Client: The target is a thioredoxin domain-containing protein from Rhodobacterales.

Target sequence: MLRSALLYTALVFGANTAFAAGPDWQAARDGGLDKLVVAEDPAPVAAAEFTDRDGGTHTLADWQGKVVLLNFWATWCAPCREEMPALDRLQAELGGDDFEVVTIATGRNAVERIDDFYAEVGVENLPVLLDPRQQVAREMGVVGLPVTVLIDREGREVARYLGDAEWDSDAAKTLVTQLTAP

Starting binder: DEKMREDFEARVEFVQDRLDYLKKQGVEKKTFRKIARRWKKELKEQWGKYFKVDVDDDGNVTVN

Predicted complex (target, then binder):
């Protein structure tokens, strides 16, 4: 009798926890990401080129297959600078084959200025990528800074966040884990 | 304060570029003016102690 009751209870709870739904967007908002805007119809991200620190050319297609947390920032942008350590910690903890934080310096930003800032705040895990003509920003409808865009493994924008956030919070990590789930 | 001037100039270029973009997209005039006035306020709050800067209702950024 006790074994039969446990089996029925486990089956009921197991069935109730087997969701095929996407991320719990409302839990993410409640946990501190209150300005998340979720795409109702995810669309492909920008195809525009940007450059690395050595002048090499890239597109967002280079990250196909990964969930990407794309951050548009600039050295003059105080709230961008305030959130950068949290972005670095998120990359350090969850970055890998399935997820990457990608920071693109938008507009005029010297590599040396970015390097100096990264050294000042102890950023060790974020790239130096540049969109000096703001082509990626324009194609993605980025108006102010910072903007963070969540991109699925298929290269589609699923959500964006306007303004700074604690990107290493439990809510942010849970959201990233949900986005990377098979 | 060379870093401060570089940041200010980069911010001015960014604001001008974004205002030109919004005008090209055909944003309604009342909405455009609200954005231009907001960014004027932000530029003056962040940089007004150090540099003369203005943004007019047509989206032209000027420095002195």
């Amino acid at each position: 009798m006790l074994r039969s009751a446990l089996l029925y209870t486990a089956l009921v709870f197991g069935a109730n926890t087997a969701f095929a739904a996407g991320p719990d967007w409302q839990a993410a908002r409640d946990g501190g990401l209150d300005k998340l805007v979720v795409a109702e119809d995810p669309a492909p991200v920008a195809a525009a080129e940007f450059t690395d620190r050595d002048g090499g050319t890239h597109t967002l297609a280079d990250w196909q297959g990964k969930v990407v947390l794309l951050n548009f920032w600039a050295t003059w942008c105080a709230p961008c600078r305030e959130e950068m350590p949290a972005l670095d910690r998120l990359q350090a903890e969850l970055g890998g084959d399935d997820f990457e934080v990608v920071t693109i310096a938008t507009g005029r930003n010297a590599v040396e200025r970015i390097d100096d800032f990264y050294a000042e705040v102890g950023v060790e895990n974020l790239p130096v990528l540049l969109d000096p003509r703001q082509q990626v920003a324009r194609e993605m409808g980025v108006v102010g800074l910072p903007v963070t865009v969540l991109i699925d493994r298929e290269g589609r924008e699923v959500a964006r966040y306007l303004g700074d956030a604690e990107w290493d919070s439990d809510a942010a990590k849970t959201l990233v884990t949900q986005l990377t789930a098979p | 304060d060379e870093k401060m001037r570089e940041d200010f100039e980069a911010r001015v270029e960014f604001v001008q570029d974004r205002l030109d973009y919004l005008k090209k997209q055909g944003v309604e005039k009342k909405t455009f003016r609200k954005i231009a006035r907001r960014w004027k306020k932000e530029l003056k709050e962040q940089w007004g102690k150090y540099f003369k800067v203005d943004v007019d209702d047509d989206g032209n950024v000027t420095v002195n």

Consultant: All structures and binding effects here are predictions from modelled interfaces, not measurements.

Client: The first round is Arg18→Gln, in the binder's first helix. What happens?

Consultant: Arg18 hydrogen-bonds to the target's Gln134 and Val142 backbone, and lies against its positively charged Arg138. With glutamine, predicted affinity is much higher. Gln18 keeps those bonds and adds the target's Gly144 backbone, although binder Asp17 loses its salt bridge to Arg138. Relief of charge repulsion and the added bond probably explain the gain. This variant becomes the parent sequence, on which new swaps are made.

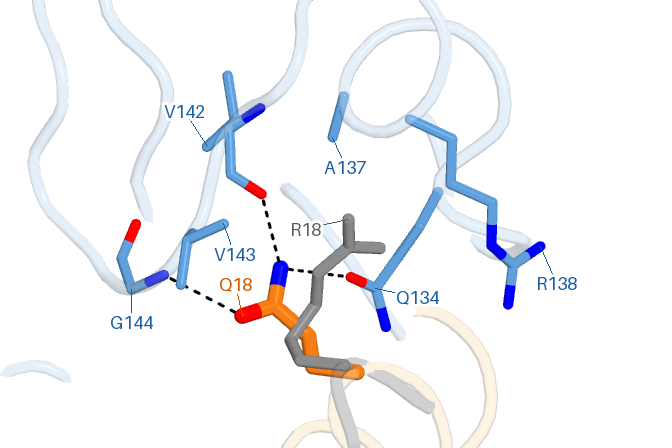
Arg18→Gln near target Gln134, Arg138, Val142 and Gly144, with the old side chain gray, the new one orange and target residues blue. Only one of the repeated predictions is pictured each time, with dashes for its possible hydrogen bonds; the text goes by what most predictions agree on, which may be fewer bonds.

Client: What about Asp7→Thr, in the same helix?

Consultant: Asp7 hydrogen-bonds to target Thr75, rests on Trp76 and forms a salt bridge with Arg113. The swap is computed to be strongly unfavorable. Threonine retains only the Trp76 contact, suggesting that a short, neutral side chain cannot replace the carboxylate's polar interactions.

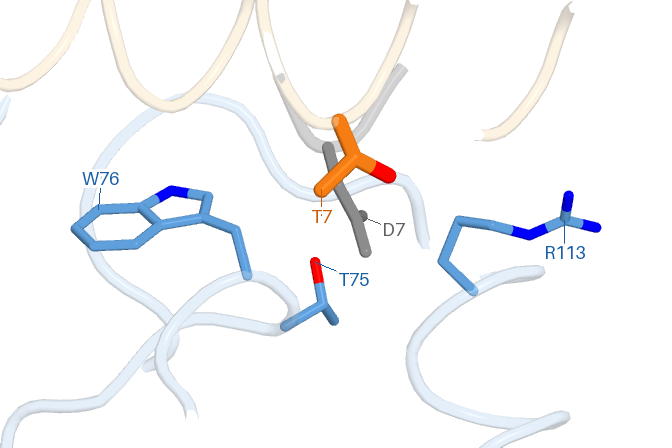
Asp7→Thr beside target Thr75, Trp76 and Arg113.

Client: And Asp17→Gln?

Consultant: In the parent sequence, Asp17 only grazes target Gln134 and Arg138. The variant is a far poorer predicted binder. Gln17 gains a hydrogen bond to Gln134, so the contacts don't explain this; perhaps negative charge near Arg138 helps even without a salt bridge.

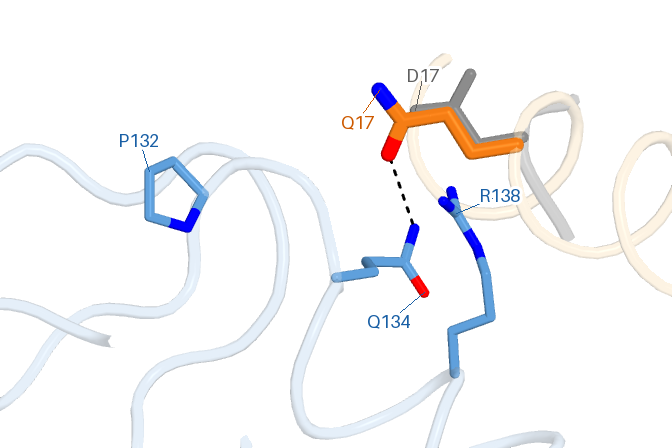
Asp17→Gln with target Pro132, Gln134 and Arg138.

Client: How does Phe14→Gln fare?

Consultant: Phe14, midway along the first helix, nestles against target Trp76, Gln134 and Leu145, with Thr106 also in contact. Predicted affinity is much lower with glutamine. No reliable bound arrangement emerges, but a polar amide plausibly suits this largely nonpolar patch poorly.

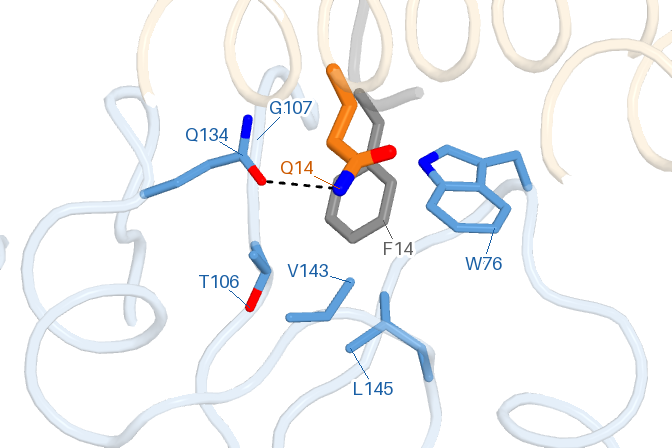
Phe14→Gln among target Trp76, Thr106, Gln134 and Leu145.

Client: And Phe14→Met?

Consultant: This replaces the same ring on the same patch. The modelled interaction gets much weaker, and the binder's placement is again uncertain. Hydrophobicity alone seems insufficient, which points to a need for the flat aromatic shape.

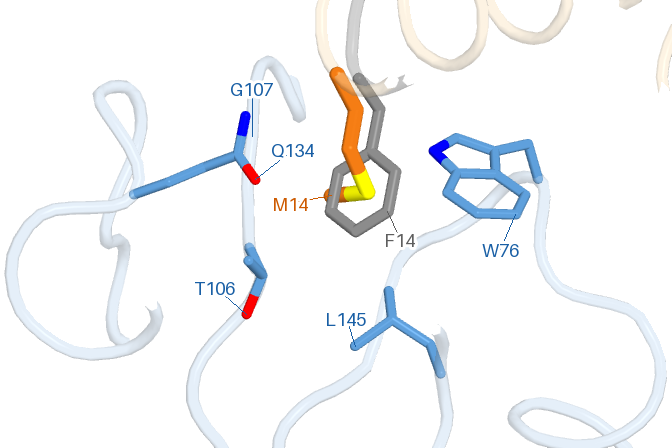
Phe14→Met among target Trp76, Thr106, Gln134 and Leu145.

Client: What does Arg11→His do?

Consultant: Arg11, one helical turn earlier, leans on target Trp76. Histidine gives a better predicted binder and joins the parent sequence. It also rests on Trp76, while binder Leu22 loses touch with target Val143. The contacts offer no clear cause, though shedding a long, positively charged side chain may help.

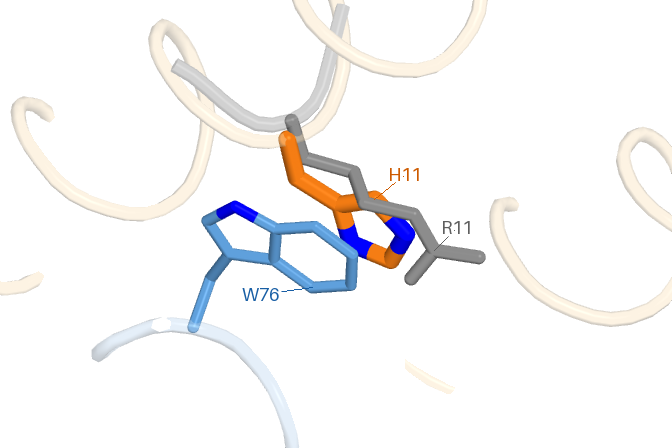
Arg11→His next to target Trp76.

Client: What comes of Ala10→Ile?

Consultant: Ala10 just brushes target Trp76 and Arg108. Predicted affinity is about the same, so alanine stays. Isoleucine packs against both, and the binder gains some packing elsewhere, but its Asp7 loses the hydrogen bond to target Thr75 and its Lys3 the salt bridge to target Glu120. Gains and losses may cancel.

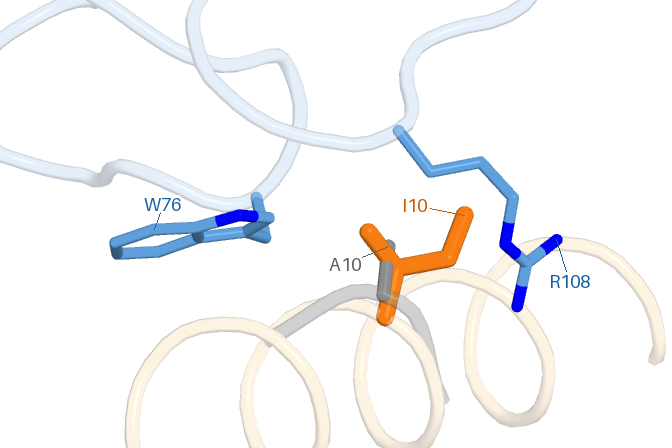
Ala10→Ile with target Trp76 and Arg108.

Client: And His11→Val?

Consultant: His11 sits against target Trp76. The swap is computed to be roughly neutral, and histidine is retained. Valine touches Trp76 too, though the binder's links to target Thr75 and Glu120 drop away. Apparently this position does not require a ring.

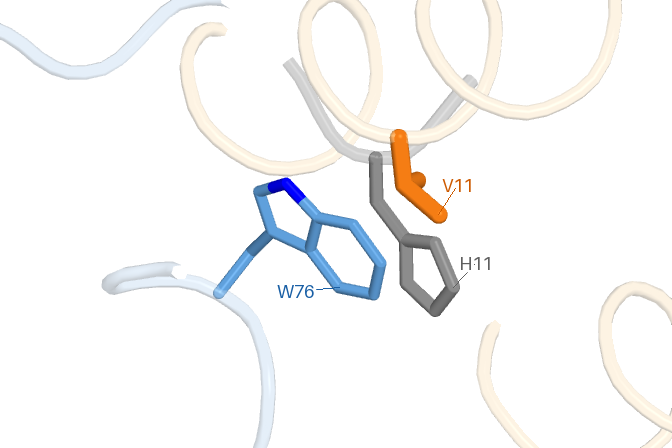
His11→Val next to target Trp76.

Client: What about Lys3→Ser, near the binder's N-terminus?

Consultant: Lys3 forms salt bridges with target Asp116 and Glu120. The modelled interaction hardly changes in strength, so lysine remains. Serine merely skims target Arg113, suggesting that those bridges contribute little, as is common when charges are exposed to water.

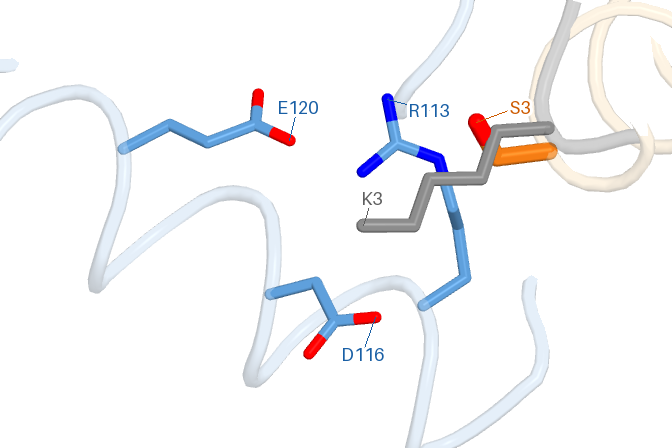
Lys3→Ser near target Arg113, Asp116 and Glu120.

Client: How does the round with Gln46→Leu go?

Consultant: Gln46, in the second helix, hydrogen-bonds to the backbone of target Trp76. Predicted affinity is lower with leucine. It makes only glancing contact with Trp76, and its side chain cannot hydrogen-bond, which likely accounts for the loss.

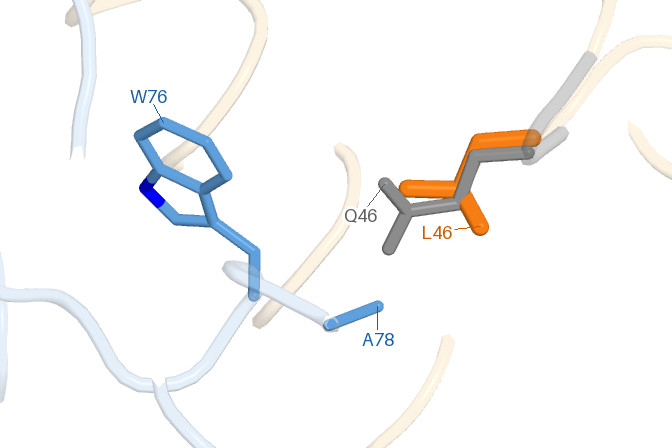
Gln46→Leu beside target Trp76 and Ala78.

Client: And Trp39→Phe, also in the second helix?

Consultant: Trp39 lies against target Val143. This swap is computed to be favorable and enters the parent sequence. Phe39 settles on target Gly144, and binder Leu22 regains Val143, while binder Asp7 loses some packing on target Thr75. The smaller ring may fit more easily against the loop carrying Val143 and Gly144.

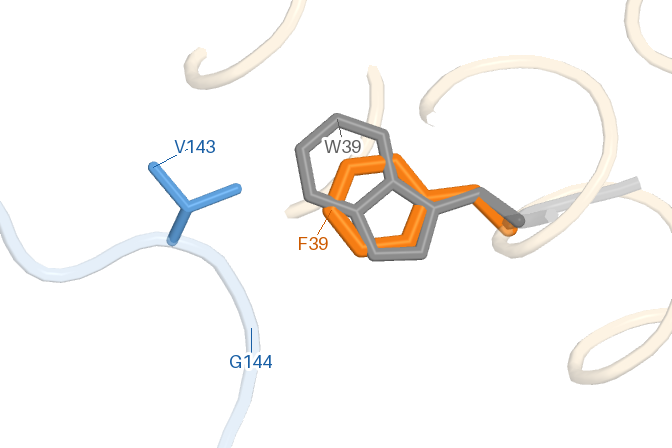
Trp39→Phe by target Val143 and Gly144.

Client: What happens with Phe39→Tyr?

Consultant: Phe39 contacts target Gly144. Tyrosine makes neither a better nor a poorer predicted binder, so phenylalanine stays. Tyr39 keeps that contact and hydrogen-bonds to the Gly144 backbone, perhaps only repaying the cost of stripping water from its hydroxyl.

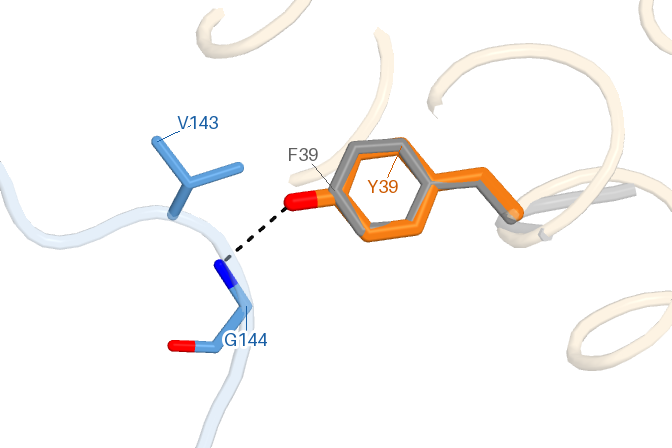
Phe39→Tyr by target Val143 and Gly144.

Client: And Phe14→Tyr?

Consultant: Phe14 now touches target Trp76, Gln134, Gly144 and Leu145. The modelled interaction gets weaker. Tyrosine preserves most of the packing and hydrogen-bonds to the Gly144 backbone, but binder Gln18 loses its own bond there. The hydroxyl seems to compete with a well-placed neighbor.

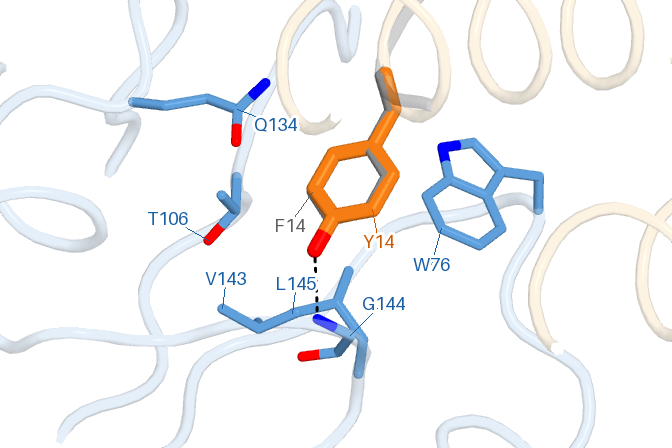
Phe14→Tyr among target Trp76, Gln134, Gly144 and Leu145.

Client: How about Lys3→Asn?

Consultant: In this parent sequence, Lys3 pairs with target Asp116. Predicted affinity holds level, and the swap is not kept. Asparagine rests against target Arg113 instead, again implying that the salt bridge is dispensable.

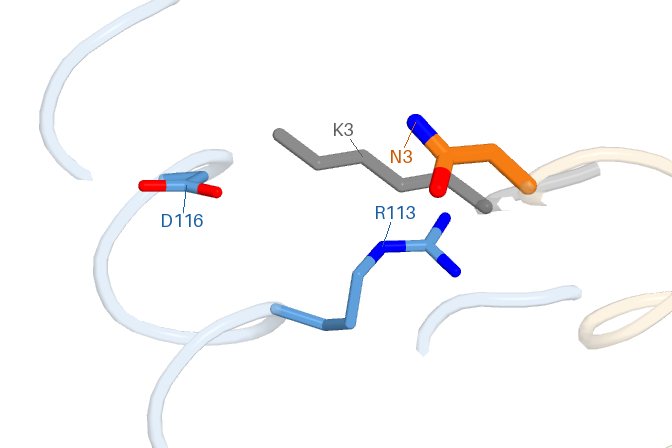
Lys3→Asn near target Arg113 and Asp116.

Client: And Lys3→Arg?

Consultant: The starting point is the same bridge to target Asp116. The computed effect is negligible, leaving lysine in place. Arginine pairs with target Glu120 but also lies against the like-charged Arg113. These effects may offset each other, or the position may simply matter little.

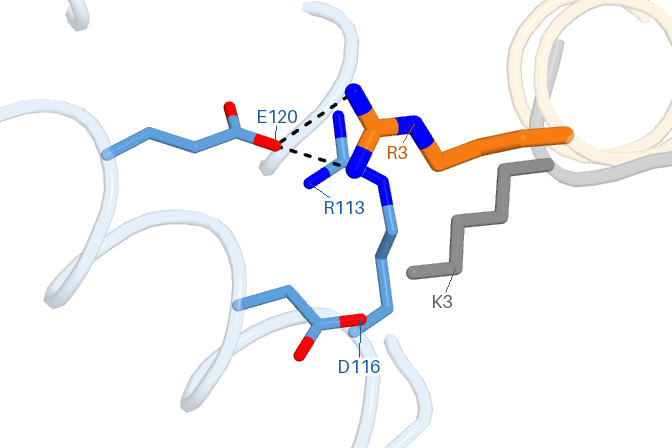
Lys3→Arg near target Arg113, Asp116 and Glu120.

Client: What does Arg38→Lys do?

Consultant: Arg38, in the second helix, scarcely reaches target Val143 and Gly144. The modelled interaction is about as strong as before, so arginine stays. Lysine makes no persistent target contact, while binder Asp7 regains packing on target Thr75. Position 38 appears peripheral.

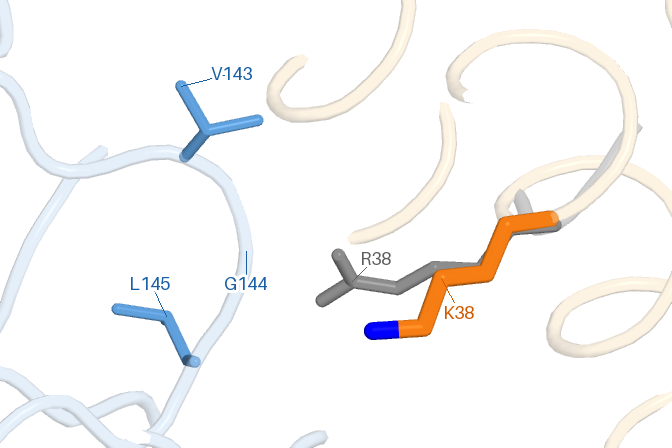
Arg38→Lys with target Val143, Gly144 and Leu145.

Client: Which design comes out best overall?

Consultant: Arg11→His/Arg18→Gln/Trp39→Phe, whose predicted affinity is much higher than the starting binder's and whose interface is modelled with confidence.

Its sequence: DEKMREDFEAHVEFVQDQLDYLKKQGVEKKTFRKIARRFKKELKEQWGKYFKVDVDDDGNVTVN

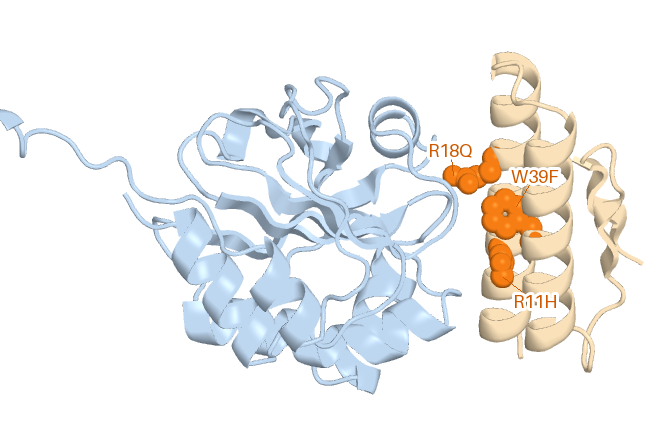
The whole final complex, with the target pale blue, the binder pale orange and the side chains from Arg11→His/Arg18→Gln/Trp39→Phe as orange spheres.

Client: So what does this target want from a binder?

Consultant: On the binder's first helix, the predictions favor phenylalanine at 14 against target Trp76 and Leu145, aspartate at 7 facing target Thr75 and Arg113, and aspartate at 17 near target Arg138. They prefer neutral glutamine at 18, bonding to the target's loop backbone, and histidine or valine over arginine at 11. On the second helix, they favor phenylalanine or tyrosine at 39 against target Gly144, and glutamine at 46 for the Trp76 backbone. Binder positions 3, 10 and 38 tolerate the swaps tried.

The predictions argue against putting positive charge at 18, removing the acids at 7 and 17, using bulky tryptophan at 39 or placing a nonpolar side chain at 46. At 14, they disfavor adding a hydroxyl and, far more, losing the ring.